Student: The target is a BolA family transcriptional regulator from Hahellaceae.

Target sequence: MNLNQLKARQDELQHINIITNEGDIYLVEAAFADHTELLVNDNGSPRTYAGVYHVKESLESLRIPAYKLVFDSPYEEI

Starting minibinder sequence: HKSIIEVEARGNKSALEMYNFLRRRVEKAMKEKGLEEDEEKITESAFYLALFVRGKISLKKLLENVSGFNPEMREIVIKVLLDLIKSQ

This is the structural model for those sequences.
Amino acid sequence: MNLNQLKARQDELQHINIITNEGDIYLVEAAFADHTELLVNDNGSPRTYAGVYHVKESLESLRIPAYKLVFDSPYEEI
Amino acid sequence: HKSIIEVEARGNKSALEMYNFLRRRVEKAMKEKGLEEDEEKITESAFYLALFVRGKISLKKLLENVSGFNPEMREIVIKVLLDLIKSQ
Repeated sequence: MNLNQLKARQDELQHINIITNEGDIYLVEAAFADHTELLVNDNGSPRTYAGVYHVKESLESLRIPAYKLVFDSPYEEI
Repeated sequence: HKSIIEVEARGNKSALEMYNFLRRRVEKAMKEKGLEEDEEKITESAFYLALFVRGKISLKKLLENVSGFNPEMREIVIKVLLDLIKSQ
């Protein structure tokens, strides 16, 4: 989903996942009751951020109930 | 208004264990300085410190991530970092 779609559906949100494995690139997932959706640009590519602050700044106008900071690792395909 | 902030590891138990250890150290350092509790800053500080200690980010990147913190919280992050270095 893109940012405009997220804004339109923000009342359905359970939380936002802020995900990194290398610590220099962050991805965002919108978590709903039964699924998660990756935040993407209008062209469908993953939307990336340089840090947690940038994610929170990008979403500051939304009513985000919770954030989860997620340690993701290329070595933990479990 | 602040959102609730939590930390999760997707099967990475060692990252979560390091985070929890560092979180306790951040909380202790804040208490020793008489700083008011700030759950968001405690969580973010411990998260960034865990990334640094695990070799995922550089010292420069750690300092950039906390550059927006108030000076007292930046001091806490640096104190915890120095204490870890001294502990060998």

Tutor: All structures and outcomes here are computed predictions, not laboratory measurements.

Student: What do E6→Y and V7→W do in the binder's first strand?

Tutor: E6 forms backbone hydrogen bonds with target Y67 and L69, while V7 rests against target L69 and F71. The pair is expected to reduce affinity greatly. The binder can no longer be placed reliably. Tryptophan may be too bulky here, but neither replacement is tested alone. The starting design remains the template for further changes.

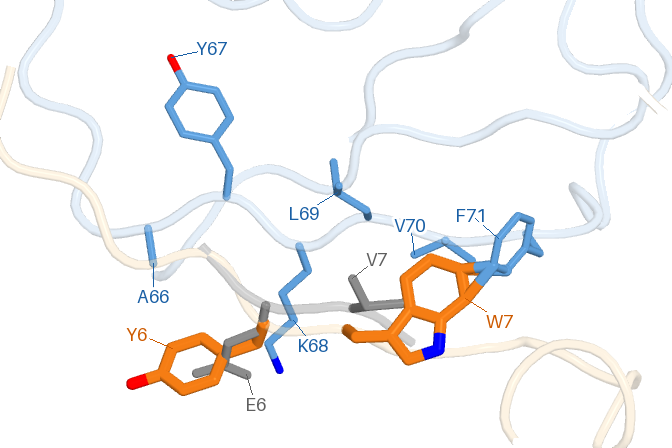
E6→Y and V7→W beside target residues A66 to F71, with old side chains gray, new ones orange and the target's blue. Only one of the repeated predictions is pictured each time, with dashes for its possible hydrogen bonds; only those that persist from model to model count as bonds in the text.

Student: How about V7→Q, F47→Y and G68→P?

Tutor: Like V7, F47 in the binder's second helix touches target L69 and F71, and it also reaches T20 and V70. Binder G68, in a loop, has no lasting contact. The predicted effect is negative, with an uncertain binding position. Polar groups may suit this largely hydrophobic patch poorly.

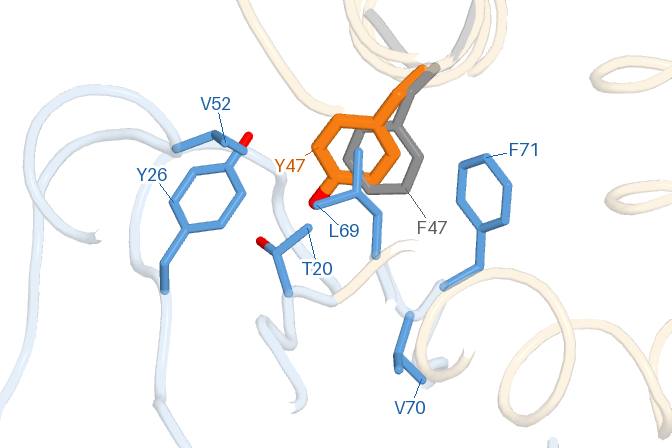
F47→Y overlaid on the template's pose, near target T20, L69, V70 and F71.

Student: What happens with A15→M in the first helix?

Tutor: A15 touches target F71. Methionine is predicted to stabilize the complex, so this design becomes the template. M15 still meets F71, and its longer, flexible side chain plausibly fills the space better. Among other shifts, binder R10 gains a backbone hydrogen bond with target S73, and binder L51 reaches target G23.

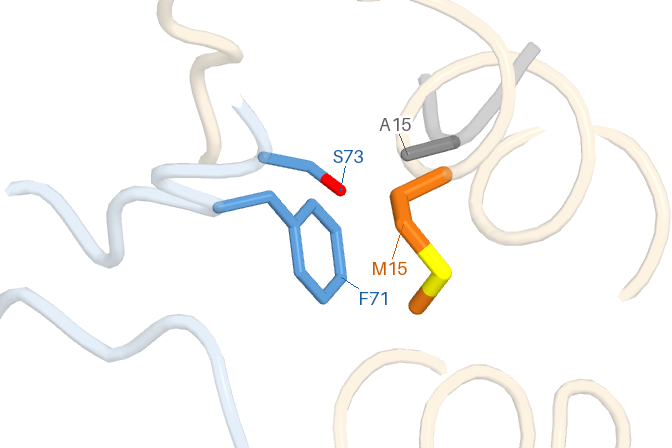
A15→M beside target F71 and S73.

Student: And R10→I, A50→E and K61→D together?

Tutor: The binder's loop residue R10 forms a salt bridge with target E29, touches I19, V70 and D72, and bonds to the backbone of F71 and S73. Binder A50 grazes target F71, and K61, in the third helix, hydrogen-bonds to the backbone of the target's own A50. The predicted effect is strongly negative. No dependable arrangement emerges; losing the salt bridge or putting a charge beside F71 could each contribute.

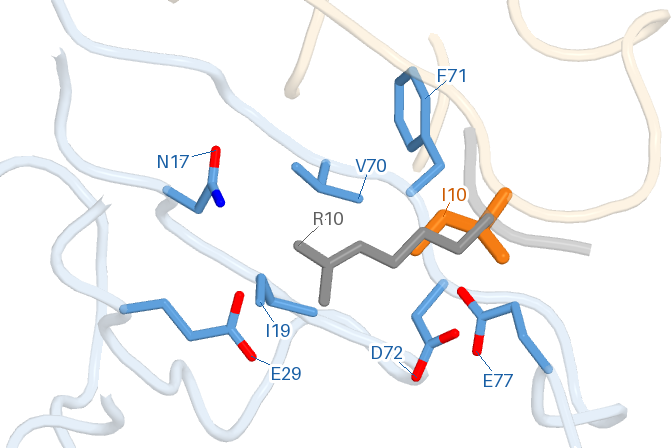
R10→I among target I19, E29, V70 and F71.

Student: What comes of I5→W and I57→M?

Tutor: I5, on the strand, contacts target L69, and I57, in a loop, contacts target G23. This design is expected to enhance affinity, and both replacements enter the template. W5 spans target V52, K56, Y67 and L69, while M57 stays on G23. The broad indole ring seems the likelier contributor, although the two are not separated. The binder's K56 also gains a salt bridge with target E22.

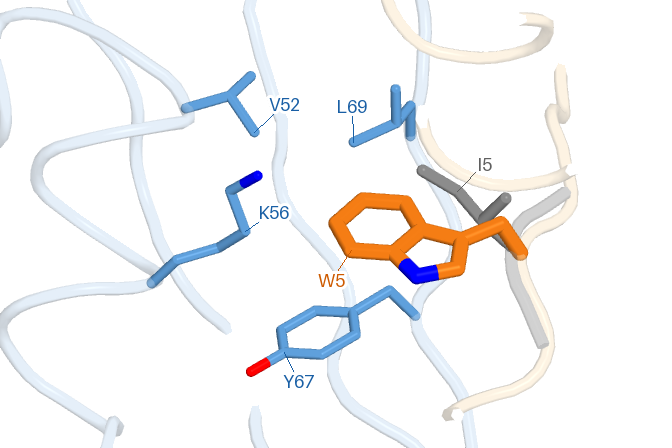
I5→W with target V52, K56, Y67 and L69.

Student: What about E44→Q in the second helix?

Tutor: E44 makes a salt bridge with target K56. Predicted affinity is essentially unchanged, and the template keeps E44. Q44 lies against target V52, and binder E40 now packs against target K56, perhaps offsetting the lost charge pair.

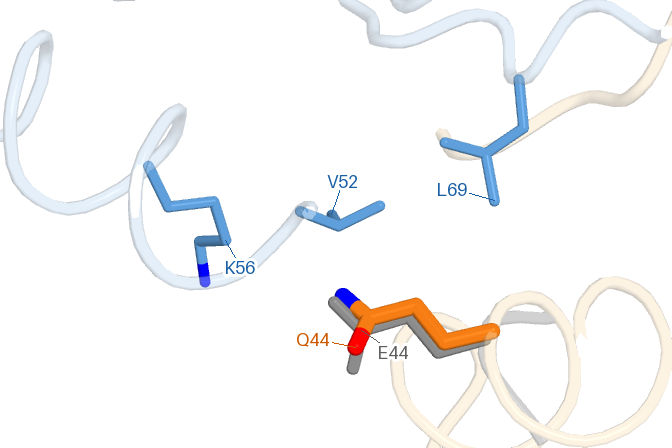
E44→Q near target V52, K56 and L69.

Student: How does a design with R10→P, N12→F and K56→W fare?

Tutor: All three sit in binder loops. R10 holds target E29 and the backbone of F71 and S73, N12 touches target E76 and E77, and binder K56 pairs with target E22 and E76. The combination is predicted to destabilize the complex severely. Its geometry is unresolved, but proline may distort the loop, and aromatic rings cannot replace positive charges facing acidic residues.

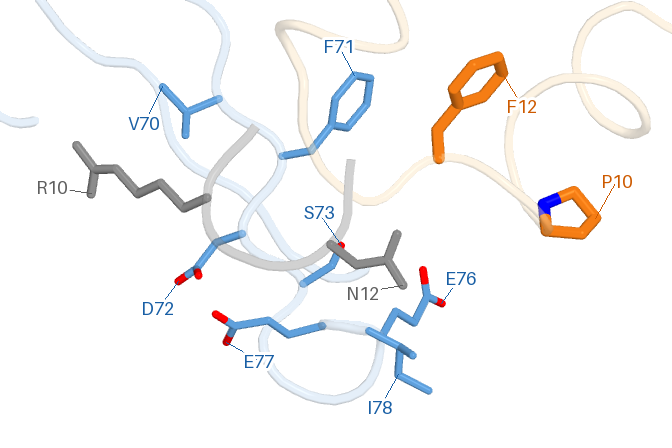
R10→P and N12→F superposed on the template's pose, near target F71, S73, E76 and E77.

Student: What do V7→E and M15→F do?

Tutor: Both original residues lean on target F71. A large reduction in affinity is expected, with no trustworthy placement of the binder. Burying glutamate is generally costly, and a rigid phenyl ring may not fit where methionine can bend.

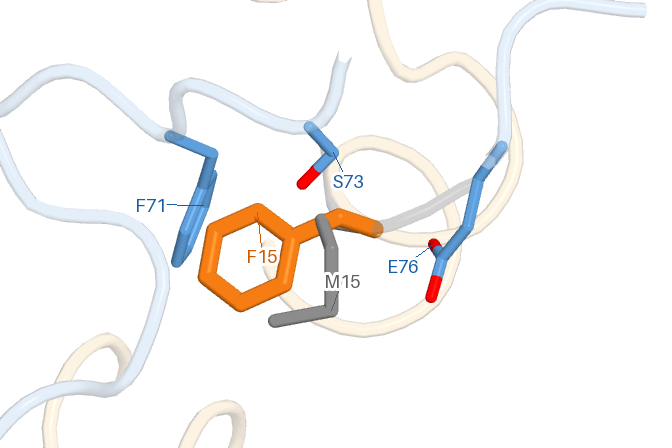
M15→F overlaid on the template's pose, beside target F71, S73 and E76.

Student: And F47→W with A50→I in the second helix?

Tutor: F47 covers target T20, L69, V70 and F71, and binder A50 also meets F71. Here the predicted effect is sharply negative. W47 gains a hydrogen bond to target Y26 but leaves V70, I50 has no stable contact, and binder V7 loses target F71. Together, the larger side chains probably disturb the fit around that ring.

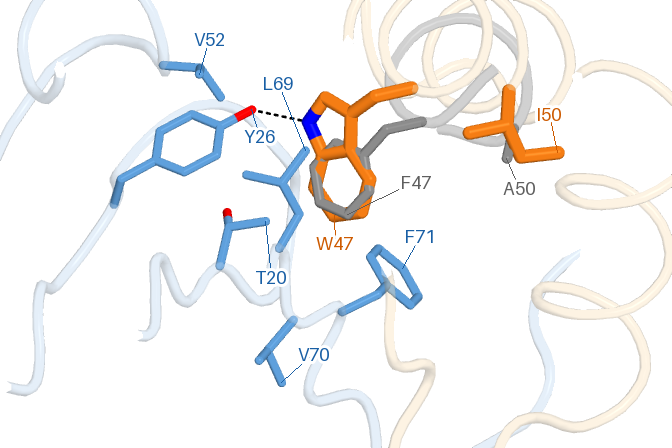
F47→W and A50→I with target T20, Y26, L69, V70 and F71.

Student: What follows from I4→M, W5→Q and Y19→L?

Tutor: I4 pairs with the target backbone at P65 and Y67 and touches A66. W5 covers target V52, K56, Y67 and L69, and Y19, in the first helix, meets target F71. These replacements are predicted to destabilize the complex greatly. New contacts cannot be assigned, though removing two aromatic rings likely sacrifices much hydrophobic packing.

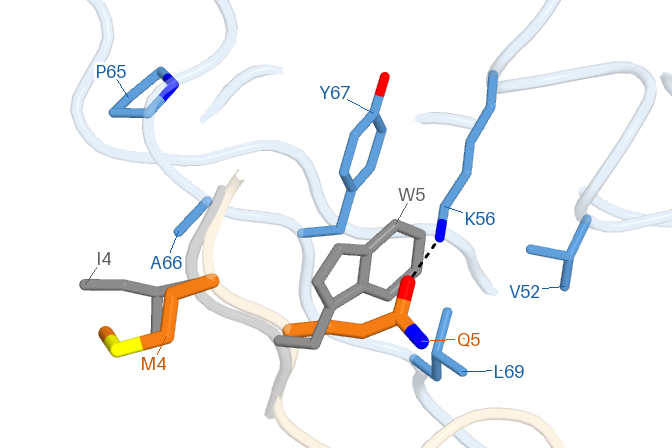
W5→Q and I4→M near target V52, K56, P65, Y67 and L69.

Student: What does N12→S do alone?

Tutor: N12 sits against target E76 and E77. The predicted effect is neutral, so the template stands. S12 retains E76 and adds a backbone hydrogen bond with target S73, while binder A50 slips off target F71. These small shifts may cancel.

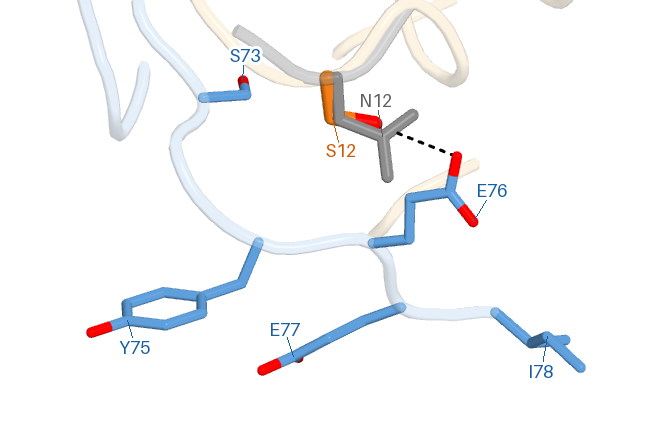
N12→S beside target S73, E76 and E77.

Student: How about V7→A, R10→M and F47→N?

Tutor: All three binder residues engage target F71, with R10 also bridging to E29 and F47 covering T20, L69 and V70. This design is expected to reduce affinity drastically, and its docking is uncertain. Less hydrophobic bulk and a missing positive charge are both plausible causes.

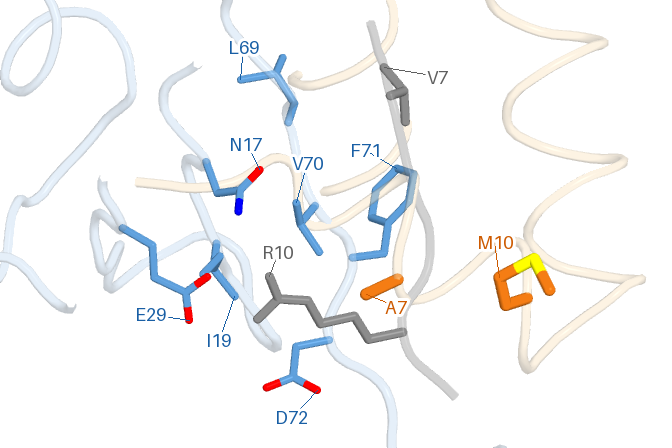
R10→M and V7→A superposed on the template's pose, near target I19, E29, L69 and F71.

Student: What happens with I4→S, N12→R and E40→Y?

Tutor: I4 touches target A66 alongside its backbone pairing, N12 meets target E76 and E77, and E40, in the second helix, forms a salt bridge with target K56. The predicted effect is markedly negative. S4 keeps only the backbone bonds, R12 keeps E76, and Y40 trades the salt bridge for a hydrogen bond and packing with K56. That trade, or serine's weaker preference for strands, might be responsible.

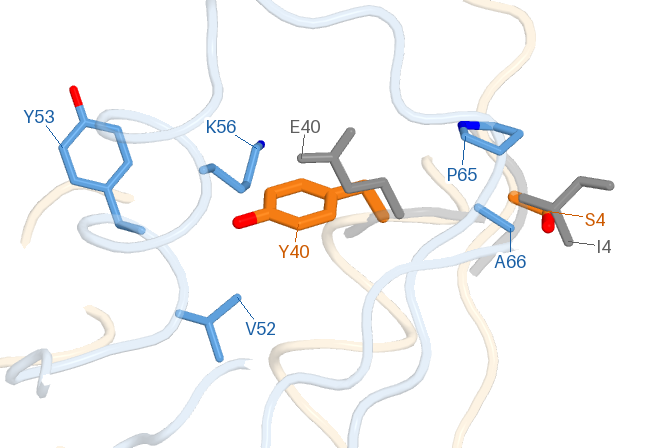
I4→S and E40→Y with target K56, P65 and A66.

Student: And S3→P, A9→G and T43→V?

Tutor: S3, just before the strand, touches target Y67 and hydrogen-bonds to the backbone of I64. Binder A9, in a loop, only brushes target F71, as T43 in the second helix does L69. The trio is predicted to stabilize the complex and joins the template. P3 keeps Y67 without the hydrogen bond, while G9 and V43 remain marginal. Binder W5 gains target I18, and binder K61 gains target G23 and D24, yet binder E8 and R10 lose some interactions. The contacts offer no clear explanation.

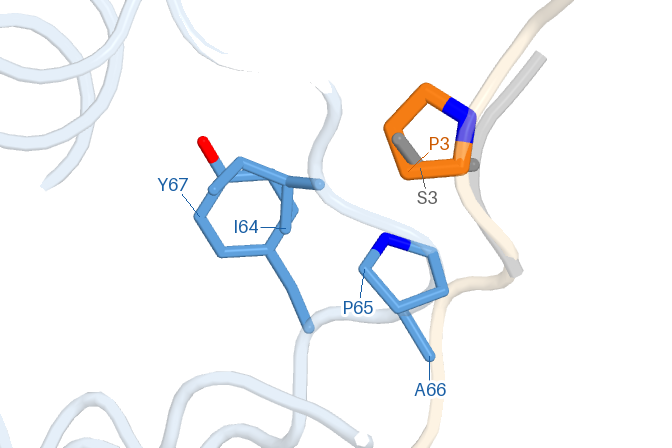
S3→P beside target I64, P65, A66 and Y67.

Student: What does the binder's A50→T do?

Tutor: That alanine rests on target F71. Affinity is expected to stay about level, leaving the template as it is. T50 keeps the same contact, so threonine appears small enough to fit.

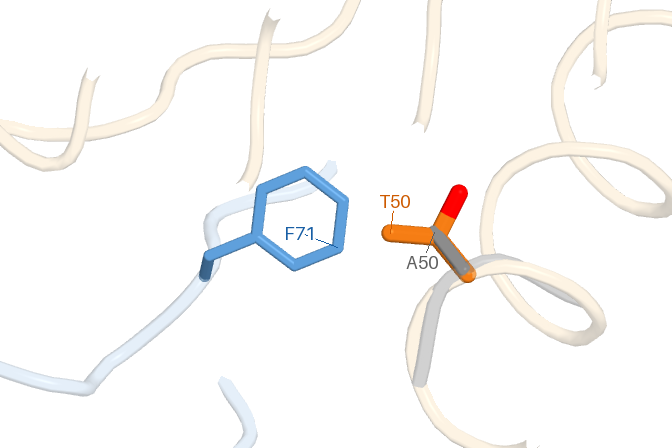
A50→T next to target F71.

Student: What if A50→T comes with I4→V and E6→T?

Tutor: Binder A50 meets target F71, while I4 and E6 pair with the target strand and touch its A66 and K68, respectively. The predicted effect is positive, and the template takes all three. V4 and T6 keep the backbone bonds but shed those side contacts, and T50 stays on F71. Since A50→T alone is neutral, the gain probably involves the strand replacements. Valine and threonine both favor extended backbones, which may steady the pairing.

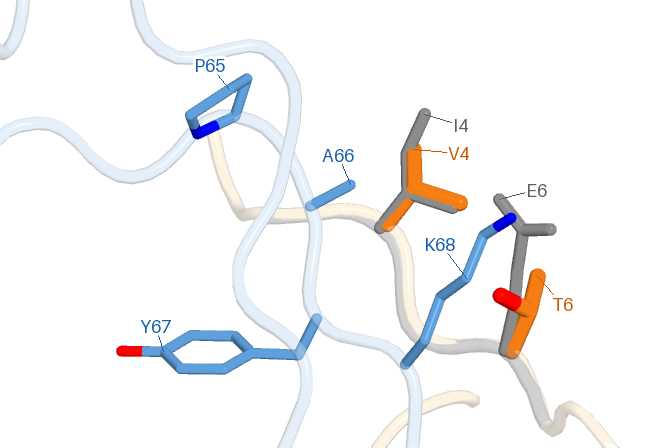
I4→V and E6→T along target P65, A66, Y67 and K68.

Student: How do R25→F, L35→V and E44→V fare?

Tutor: R25, in the first helix, and L35, in a loop, have no persistent target contact, while E44 pairs with target K56. This design is expected to reduce affinity and is not kept. V44 touches target V52, F25 and V35 stay off the interface, and binder W5 and N65 lose target I18 and Y26, respectively. E44→Q gives up the same salt bridge without a predicted cost, so that loss alone seems insufficient; effects on the binder's own fold are possible.

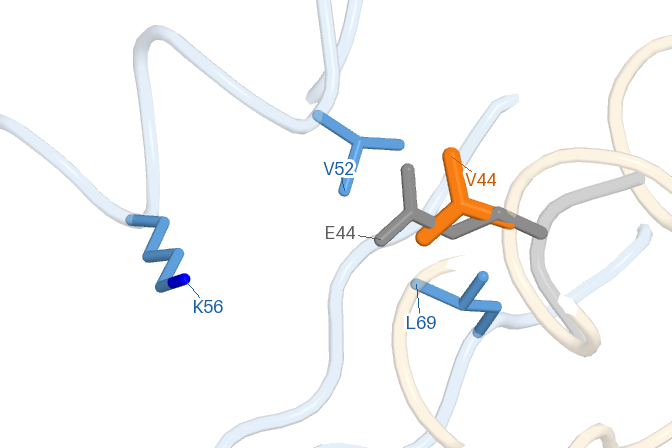
E44→V near target V52, K56 and L69.

Student: Which design is best overall?

Tutor: The template carrying S3→P, I4→V, I5→W, E6→T, A9→G, A15→M, T43→V, A50→T and I57→M. Together these are expected to enhance affinity greatly over the start, and the interface is modelled with confidence.

Its sequence: HKPVWTVEGRGNKSMLEMYNFLRRRVEKAMKEKGLEEDEEKIVESAFYLTLFVRGKMSLKKLLENVSGFNPEMREIVIKVLLDLIKSQ

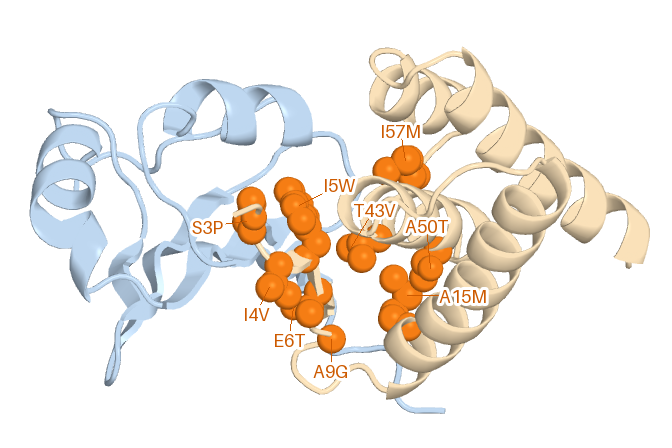
The whole final complex, with the target pale blue, the binder pale orange and side chains that differ from the start as orange spheres.

Student: What does this target want from a binder?

Tutor: The predictions favor a binder strand whose positions 4, 6 and 8 pair with the target backbone from P65 to F71, with strand-forming valine and threonine at 4 and 6. They also favor a broad aromatic residue at 5, reaching target V52, Y67 and L69.

Target F71 is the hydrophobic center, surrounded by binder V7, M15, Y19, F47, T50 and L51. Methionine at 15 is the only gain traced to a single replacement, and position 50 accepts alanine or threonine. Around the rim, complementary charges pair binder R10 with target E29 and binder E40 with target K56, while serine at 12 and glutamine at 44 are tolerated.

The predictions disfavor crowding F71, placing charged or strongly polar side chains against it, stripping away aromatic packing, and replacing R10. Those cautions come from combined replacements, so each position's share remains uncertain.